Side-chain swaps in a minibinder against NrdH

The target is the glutaredoxin-like protein NrdH.

Target sequence: MNKKIRPKLYTLSTCVHCTATKKFLKENGIEFDYVDVDKLNGQKKREILTEMSKISGDMRFPTIVIGKKVIIGFYEDKVREALGL

Starting binder sequence: RININVERRLSRRELRRLERALLRLRREVERDPDRVARRYGARVERVGDDWLVNIGHGITVNFEDDGDIYQLIARPDISAREVARLFLRFVRR

Here is the predicted structure of the unmutated complex.
């Protein structure tokens, strides 16, 4: 795969839309990074939440970062567009 | 304890007022998170052992399982004083 943009996901391990996002990316052969925020604790969780606030003012899950684009919530059409699929 | 970037911009009195309001909200969320969501029009989520309360305006509160630790988190284009003002107005509903 010629990867130009590697998505980064801010997720909860218990979130259906987060799981759907991961499944969608895997099915389309897209390598991605993610962090399950509900699996973090202490200072690391605080750092990740602060990071998310800088990306978007809406603290929702999933938060999907693809290059310069930020998608709040799983919207397949928006994700396809951001990836050029 | 407030763990946000707003501490440098607020007076000690403003911080104490904010902290009292945050602790009161925490008790309400722990007792009945669904009631908090309905009363305040907030989005309340369980994130691991913590409560994440989205109050709108790009402002979110994270209440950690330890009652002494919480964060008031805001998008970067909102001043610390405006964050405090919006939060205090929100909890007075």
């Amino acid at each position: 795969m010629n990867k130009k943009i590697r998505p980064k996901l801010y997720t909860l391990s218990t979130c259906v839309h987060c799981t759907a996002t991961k499944k969608f990316l895997k099915e389309n052969g897209i390598e991605f990074d993610y962090v399950d925020v509900d699996k973090l604790n202490g200072q690391k969780k605080r750092e990740i939440l602060t990071e998310m606030s800088k990306i978007s003012g809406d603290m929702r899950f999933p938060t999907i970062v693809i290059g310069k684009k930020v998608i709040i919530g799983f919207y397949e059409d928006k994700v396809r567009e951001a990836l050029g699929l | 304890r407030i763990n946000i970037n707003v501490e440098r911009r607020l007076s000690r009195r403003e911080l104490r007022r904010l902290e009292r309001a945050l602790l009161r909200l925490r008790r309400e969320v722990e007792r009945d998170p669904d009631r908090v969501a309905r009363r305040y029009g907030a989005r309340v989520e369980r994130v691991g052992d913590d409560w994440l309360v989205n109050i709108g305006h790009g402002i979110t509160v994270n209440f950690e399982d330890d009652g002494d630790i919480y964060q008031l988190i805001a998008r970067p284009d909102i001043s610390a004083r405006e964050v405090a003002r919006l939060f205090l107005r929100f909890v007075r509903r």

All structures and binding effects described here are computed predictions, not laboratory measurements.

1. What does p.Glu64Gln do in a loop of the binder? The predicted effect is strongly negative, so the starting sequence remains the working design. Binder Glu64 lies against target Arg46 and forms a salt bridge with it, whereas the glutamine candidate cannot be placed reliably on the target. Glutamine has nearly the same shape but no charge, which suggests that the negative charge matters here.

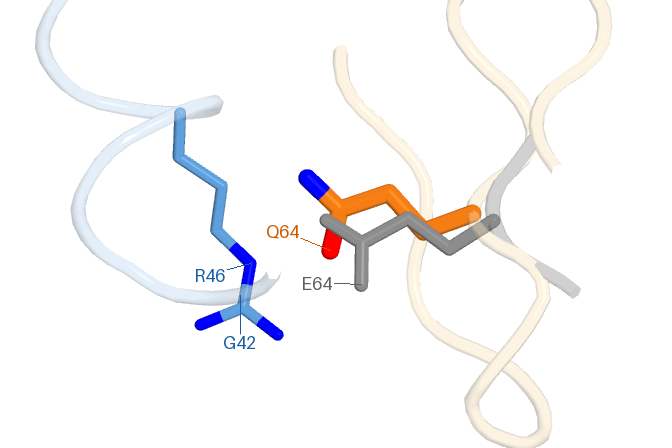
The p.Glu64Gln swap overlaid on the working design near target Gly42 and Arg46, with the old side chain gray, the new one orange and target residues blue. Dashes in these pictures mark polar contacts in a single prediction; some don't hold up in repeat predictions, and the text doesn't count them.

2. How does the binder fare with p.Val47Asn/p.Gly48Lys/p.Glu64Gly? This candidate is computed to be highly unfavorable, with no dependable binding arrangement. In the binder's first strand, Val47 rests against target Leu12, Val37 and Asp38, and its backbone hydrogen-bonds to target Lys45. The swaps make that side chain polar, add a positive charge near Lys45 and remove the salt bridge to target Arg46. Any of these could contribute.

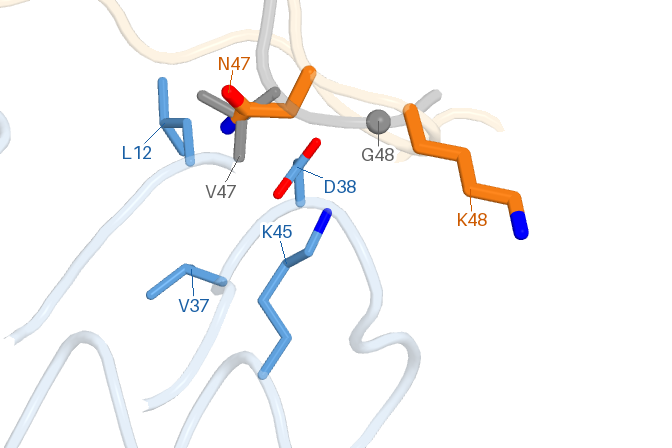
Overlay of p.Val47Asn/p.Gly48Lys on the working design, with target Leu12, Val37, Asp38 and Lys45.

3. What follows from p.Asn3Glu/p.Asp50Gln/p.Pro76Lys? The set is expected to reduce affinity sharply, and the modelled complex becomes uncertain. In the working design, binder Asn3 only grazes target Arg46, binder Pro76 leans on target Lys54, and Asp50 in the binder's second strand forms a salt bridge with target Lys45. Losing that charge pair is a plausible cause, though the swaps are not separated here.

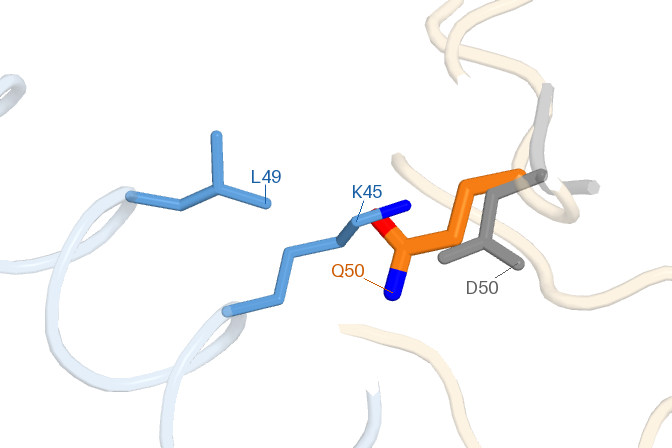
Overlay of p.Asp50Gln on the working design, beside target Lys45 and Leu49.

4. Does p.Asn62Trp, in the binder's third strand, make a difference? The predicted effect is essentially neutral, and the swap is not kept. Binder Asn62 touches target Leu49, while tryptophan also reaches target Val37 and Phe61. Elsewhere, hydrogen bonds rearrange, binder Arg43 loses its salt bridge to target Asp58, and binder Val47 loses contact with target Val37. There seems to be room for a large ring, but the gains and losses may cancel.

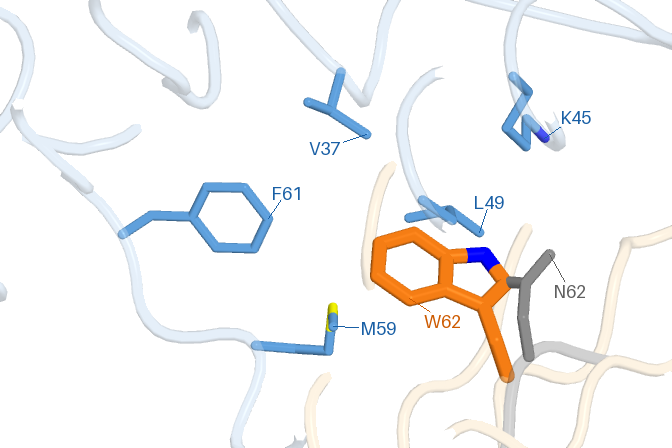
The p.Asn62Trp swap among target Val37, Lys45, Leu49, Met59 and Phe61.

5. What happens with p.Gly58Ser/p.Ile59Leu/p.Glu64Asp? The combination is computed to be very unfavorable and yields no trustworthy placement. Before the swaps, binder Gly58 just brushes target Gly57, and binder Ile59 has no lasting target contact. Aspartate at binder position 64 keeps the charge but is shorter, so it may reach target Arg46 poorly. The other swaps could instead disturb the binder's own fold.

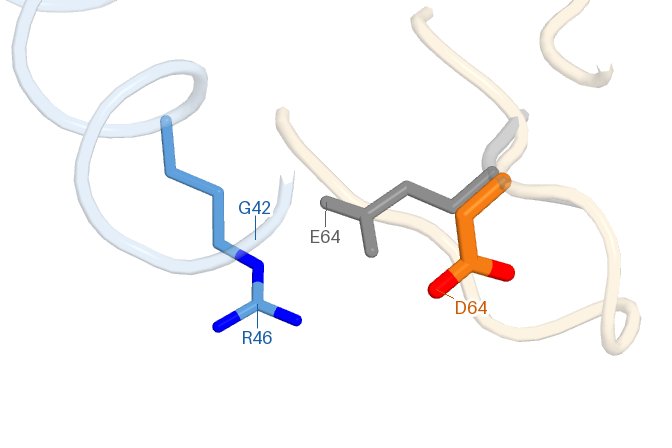
Overlay of p.Glu64Asp on the working design, near target Gly42 and Arg46.

6. How does p.Ile73His play out in the binder's fourth strand? A large drop in affinity is expected. Binder Ile73 sits against target Leu49, and with histidine there the binder has no well-defined position on the target. A flat, polar ring is probably a poor substitute for an aliphatic side chain on this hydrophobic stretch of target helix.

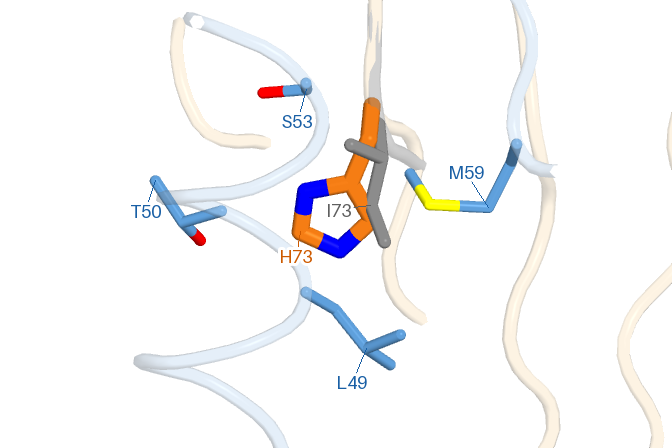
Overlay of p.Ile73His on the working design, with target Leu49, Thr50, Ser53 and Met59.

7. What is the effect of p.Asn54Asp in the binder's second strand? It is predicted to be strongly negative. Binder Asn54 makes only light contact with target Asp58 and Met59, yet the aspartate candidate gives no reliable complex. Since the size hardly changes, repulsion between the new carboxylate and target Asp58 is a likely explanation.

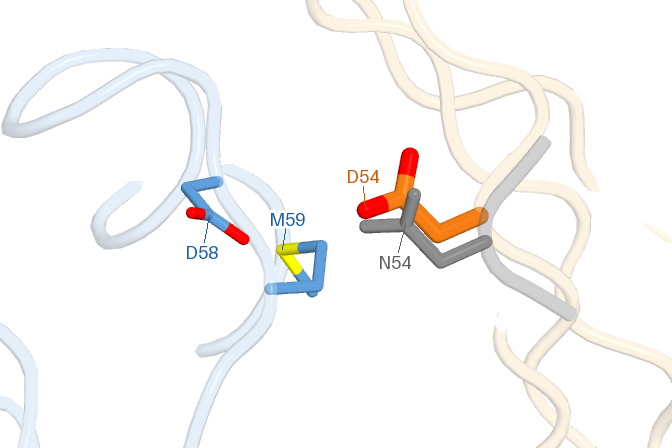
The p.Asn54Asp swap beside target Asp58 and Met59.

8. Where does p.Asp50Ile leave the binder? The swap is computed to be highly unfavorable. It removes the salt bridge from binder Asp50 to target Lys45, and no convincing binding arrangement emerges. With no other swap involved, this points to a need for the aspartate, a reading that also fits the earlier candidate carrying neutral glutamine here.

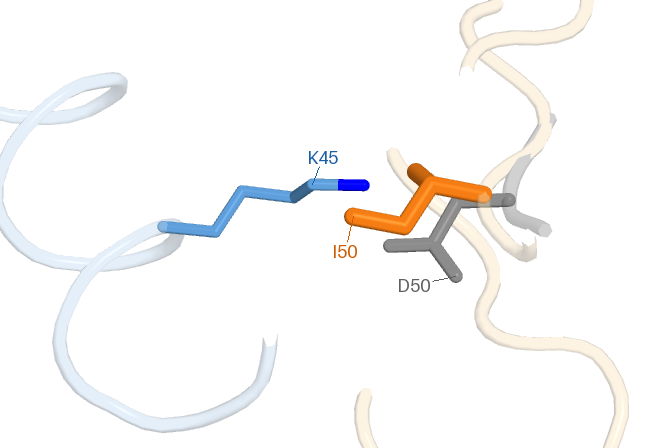
Overlay of p.Asp50Ile on the working design, next to target Lys45.

9. What comes of p.Leu52Phe/p.Ile59Val/p.Glu64Gly? These swaps are expected to reduce affinity greatly, and they leave the binder's placement unresolved. Leu52, in the binder's second strand, nestles against target Leu49 and Phe61, where phenylalanine might be too bulky. However, the candidate also loses the charge facing target Arg46, which could be enough to explain the result.

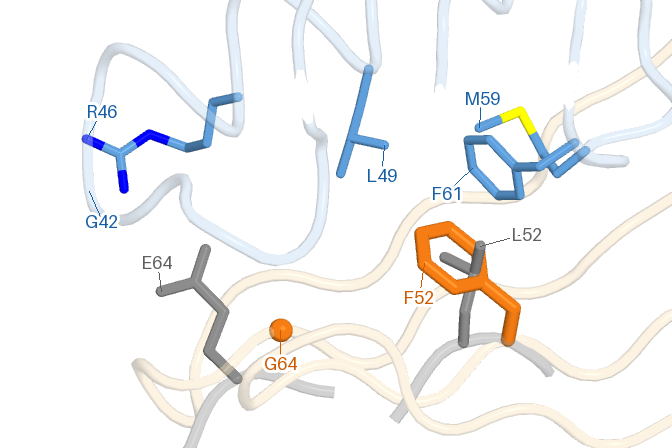
The p.Leu52Phe/p.Glu64Gly swaps with target Gly42, Arg46, Leu49, Met59 and Phe61.

10. How does p.Gly58Thr/p.Thr60Phe/p.Ile69Trp compare with the working design? Its predicted effect is negative by a wide margin, and its contacts cannot be assigned with confidence. Thr60, in the binder's third strand, originally rests on target Met59, while binder loop residues Gly58 and Ile69 skim target Gly57 and Arg46, respectively. Every swap adds bulk, so crowding is possible, but none can be singled out.

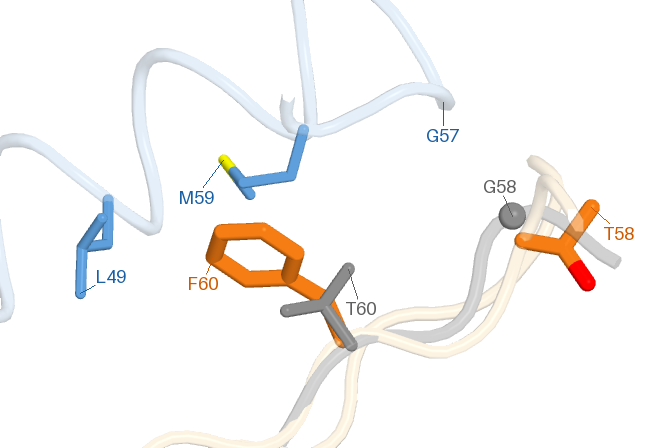
Overlay of p.Gly58Thr/p.Thr60Phe on the working design, near target Leu49, Gly57 and Met59.

11. What does p.Ile73Leu do? It is computed to be highly favorable, and this candidate becomes the working design. Binder Leu73 keeps the contact with target Leu49. Elsewhere, binder Arg43 and Asn54 gain hydrogen bonds to the backbone of target Asp58, and binder Asp50 settles against target Lys45. Leucine is similarly hydrophobic but branches farther from the backbone, which may let the binder's strands seat more closely.

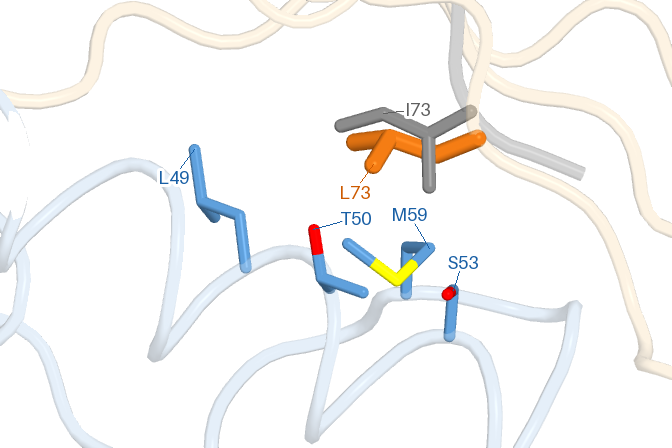
The p.Ile73Leu swap with target Leu49, Thr50, Ser53 and Met59.

12. How does the binder respond to p.Glu45Gln/p.Ile69Glu/p.Pro76Arg? The set is expected to enhance affinity, and all three swaps are carried forward. In the binder's first strand, Gln45 hydrogen-bonds to the backbone of target Met59, where glutamate made only glancing contact. Binder Glu69 has no steady partner, and Arg76 touches target Lys54 more lightly than proline did. Binder Leu73 gains contact with target Thr50 and the binder's Ala74 backbone bonds to target Ser53, although binder Arg43 loses its salt bridge to target Asp58. Glutamine's ability to donate a hydrogen bond may help, but the credit belongs to the set.

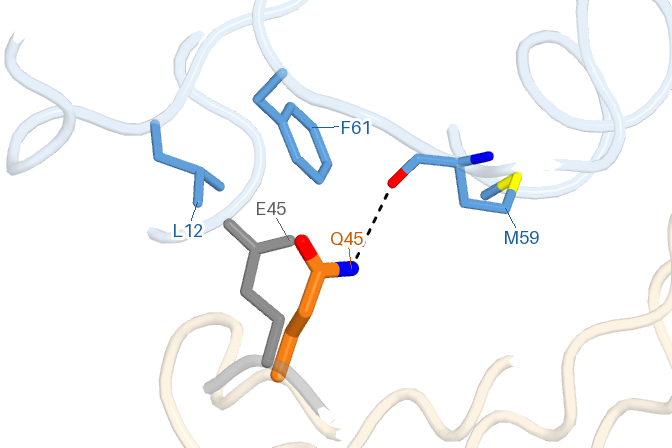
The p.Glu45Gln swap near target Leu12, Met59 and Phe61.

13. What if p.Leu73Ile now restores the original residue? The predicted effect is strongly negative, so leucine stays. Binder Ile73 still meets target Leu49 but trades target Thr50 for Met59, and binder Asn54 loses its hydrogen bond to the backbone of target Asp58. That bond appears with leucine and disappears without it, supporting the idea that branching here affects the fit of other strands.

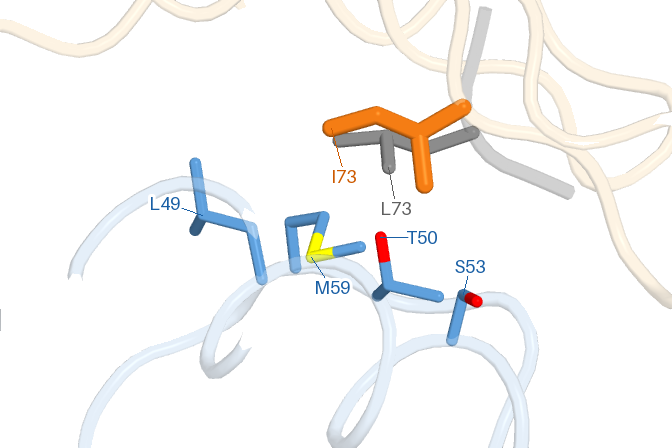
The p.Leu73Ile swap with target Leu49, Thr50, Ser53 and Met59.

14. Does p.Gln71Thr, in the binder's fourth strand, change the picture? It is computed to be unfavorable and is not adopted. Binder Gln71 lies along target Arg46 and hydrogen-bonds both to that residue's backbone and to target Thr50. Threonine retains only a faint contact with Arg46. Although polar, it is probably too short to reach the same partners.

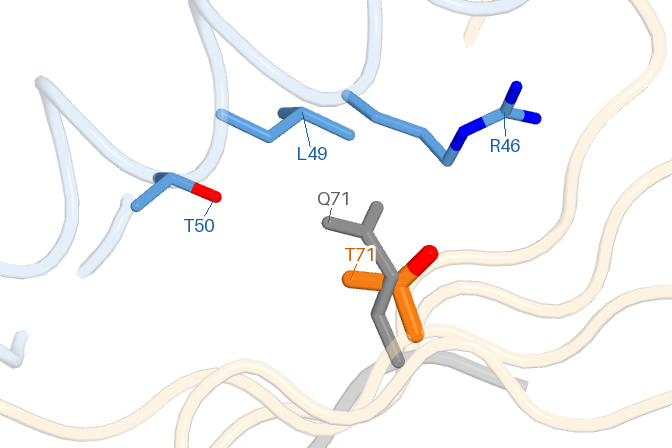
The p.Gln71Thr swap beside target Arg46, Leu49 and Thr50.

15. What results from p.Asn3Asp/p.Val47Glu/p.Asn54His? Affinity is expected to fall steeply, and no credible complex is obtained. Binder Asn3 is peripheral, just skirting target Thr50. Glutamate in place of binder Val47 would bring a charge against target Leu12 and Val37, close to the like charge of Asp38. Histidine may also fail to reproduce binder Asn54's hydrogen bonds to the backbone of target Gly57 and Asp58. Their separate contributions are unknown.

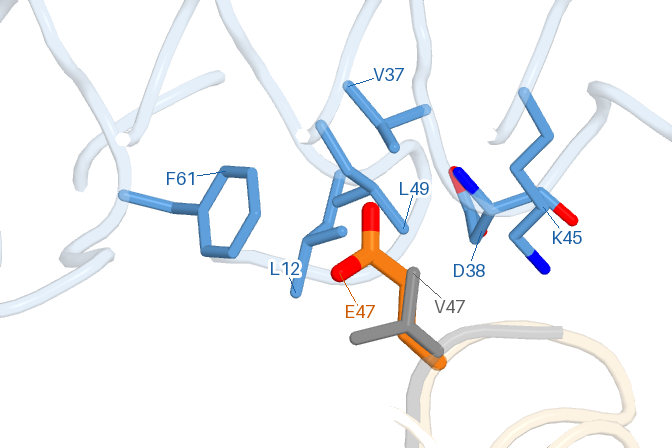
Overlay of p.Val47Glu on the working design, with target residues including Leu12, Val37, Asp38 and Lys45.

16. How does p.Thr60Ser fare in the binder's third strand? The predicted effect is positive, and the swap joins the working design. Binder Thr60 rests on target Met59, whereas serine, a methyl group smaller, only brushes target Gly57 and Met59. Binder Leu52, Glu64 and Leu73 also lose close packing with target Leu49, Arg46 and Thr50, respectively. These contact changes do not explain the gain.

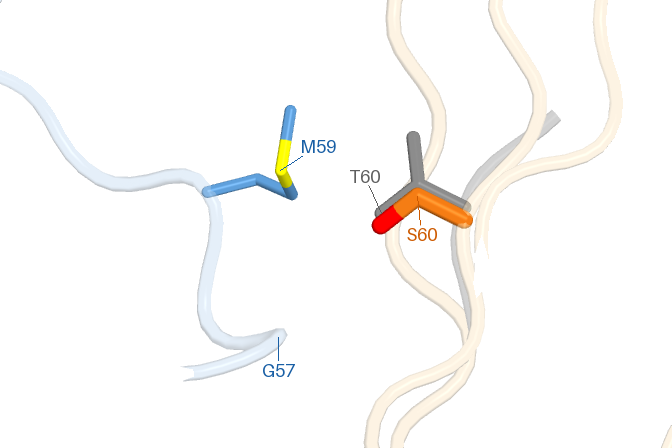
The p.Thr60Ser swap near target Gly57 and Met59.

The best design overall carries p.Glu45Gln/p.Thr60Ser/p.Ile69Glu/p.Ile73Leu/p.Pro76Arg. It is computed to be far more favorable than the starting binder, and its interface is predicted with confidence.

Final binder sequence: RININVERRLSRRELRRLERALLRLRREVERDPDRVARRYGARVQRVGDDWLVNIGHGISVNFEDDGDEYQLLARRDISAREVARLFLRFVRR

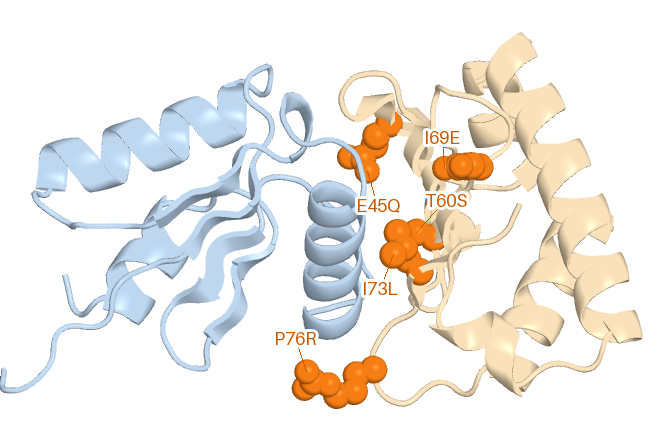
The whole final complex, with the target pale blue, the binder pale orange and side chains that differ from the start as orange spheres.

For this target, the predictions favor acidic side chains facing the basic residues of its helix. Binder Asp50 pairs with target Lys45, and binder Glu64 pairs with target Arg46, as does Glu69 in the final design. Single swaps support the first two, while Glu69 is only tested alongside other changes.

They also favor aliphatic side chains on the hydrophobic surface: binder Val47 against target Leu12 and Val37, binder Leu52 against target Met59 and Phe61, and especially leucine at binder position 73 against target Leu49 and Ser53. Neutral amides supply hydrogen bonds, with binder Gln45 and Asn54 engaging the target backbone from Gly57 to Met59, and binder Gln71 reaching target Arg46 and Thr50. Binder Arg43 bonds to the backbone of target Asp58, and the binder's Ala74 backbone to target Ser53 and Lys54. Serine is preferred to threonine at binder position 60.

Within the binder, the predictions argue against removing the charge at 50 or 64, placing an acid at 54, shortening Gln71 to threonine, or using histidine or isoleucine at 73. Tryptophan at 62 adds contact without a predicted benefit, so matching charge, reach and shape appears to count for more than adding bulk.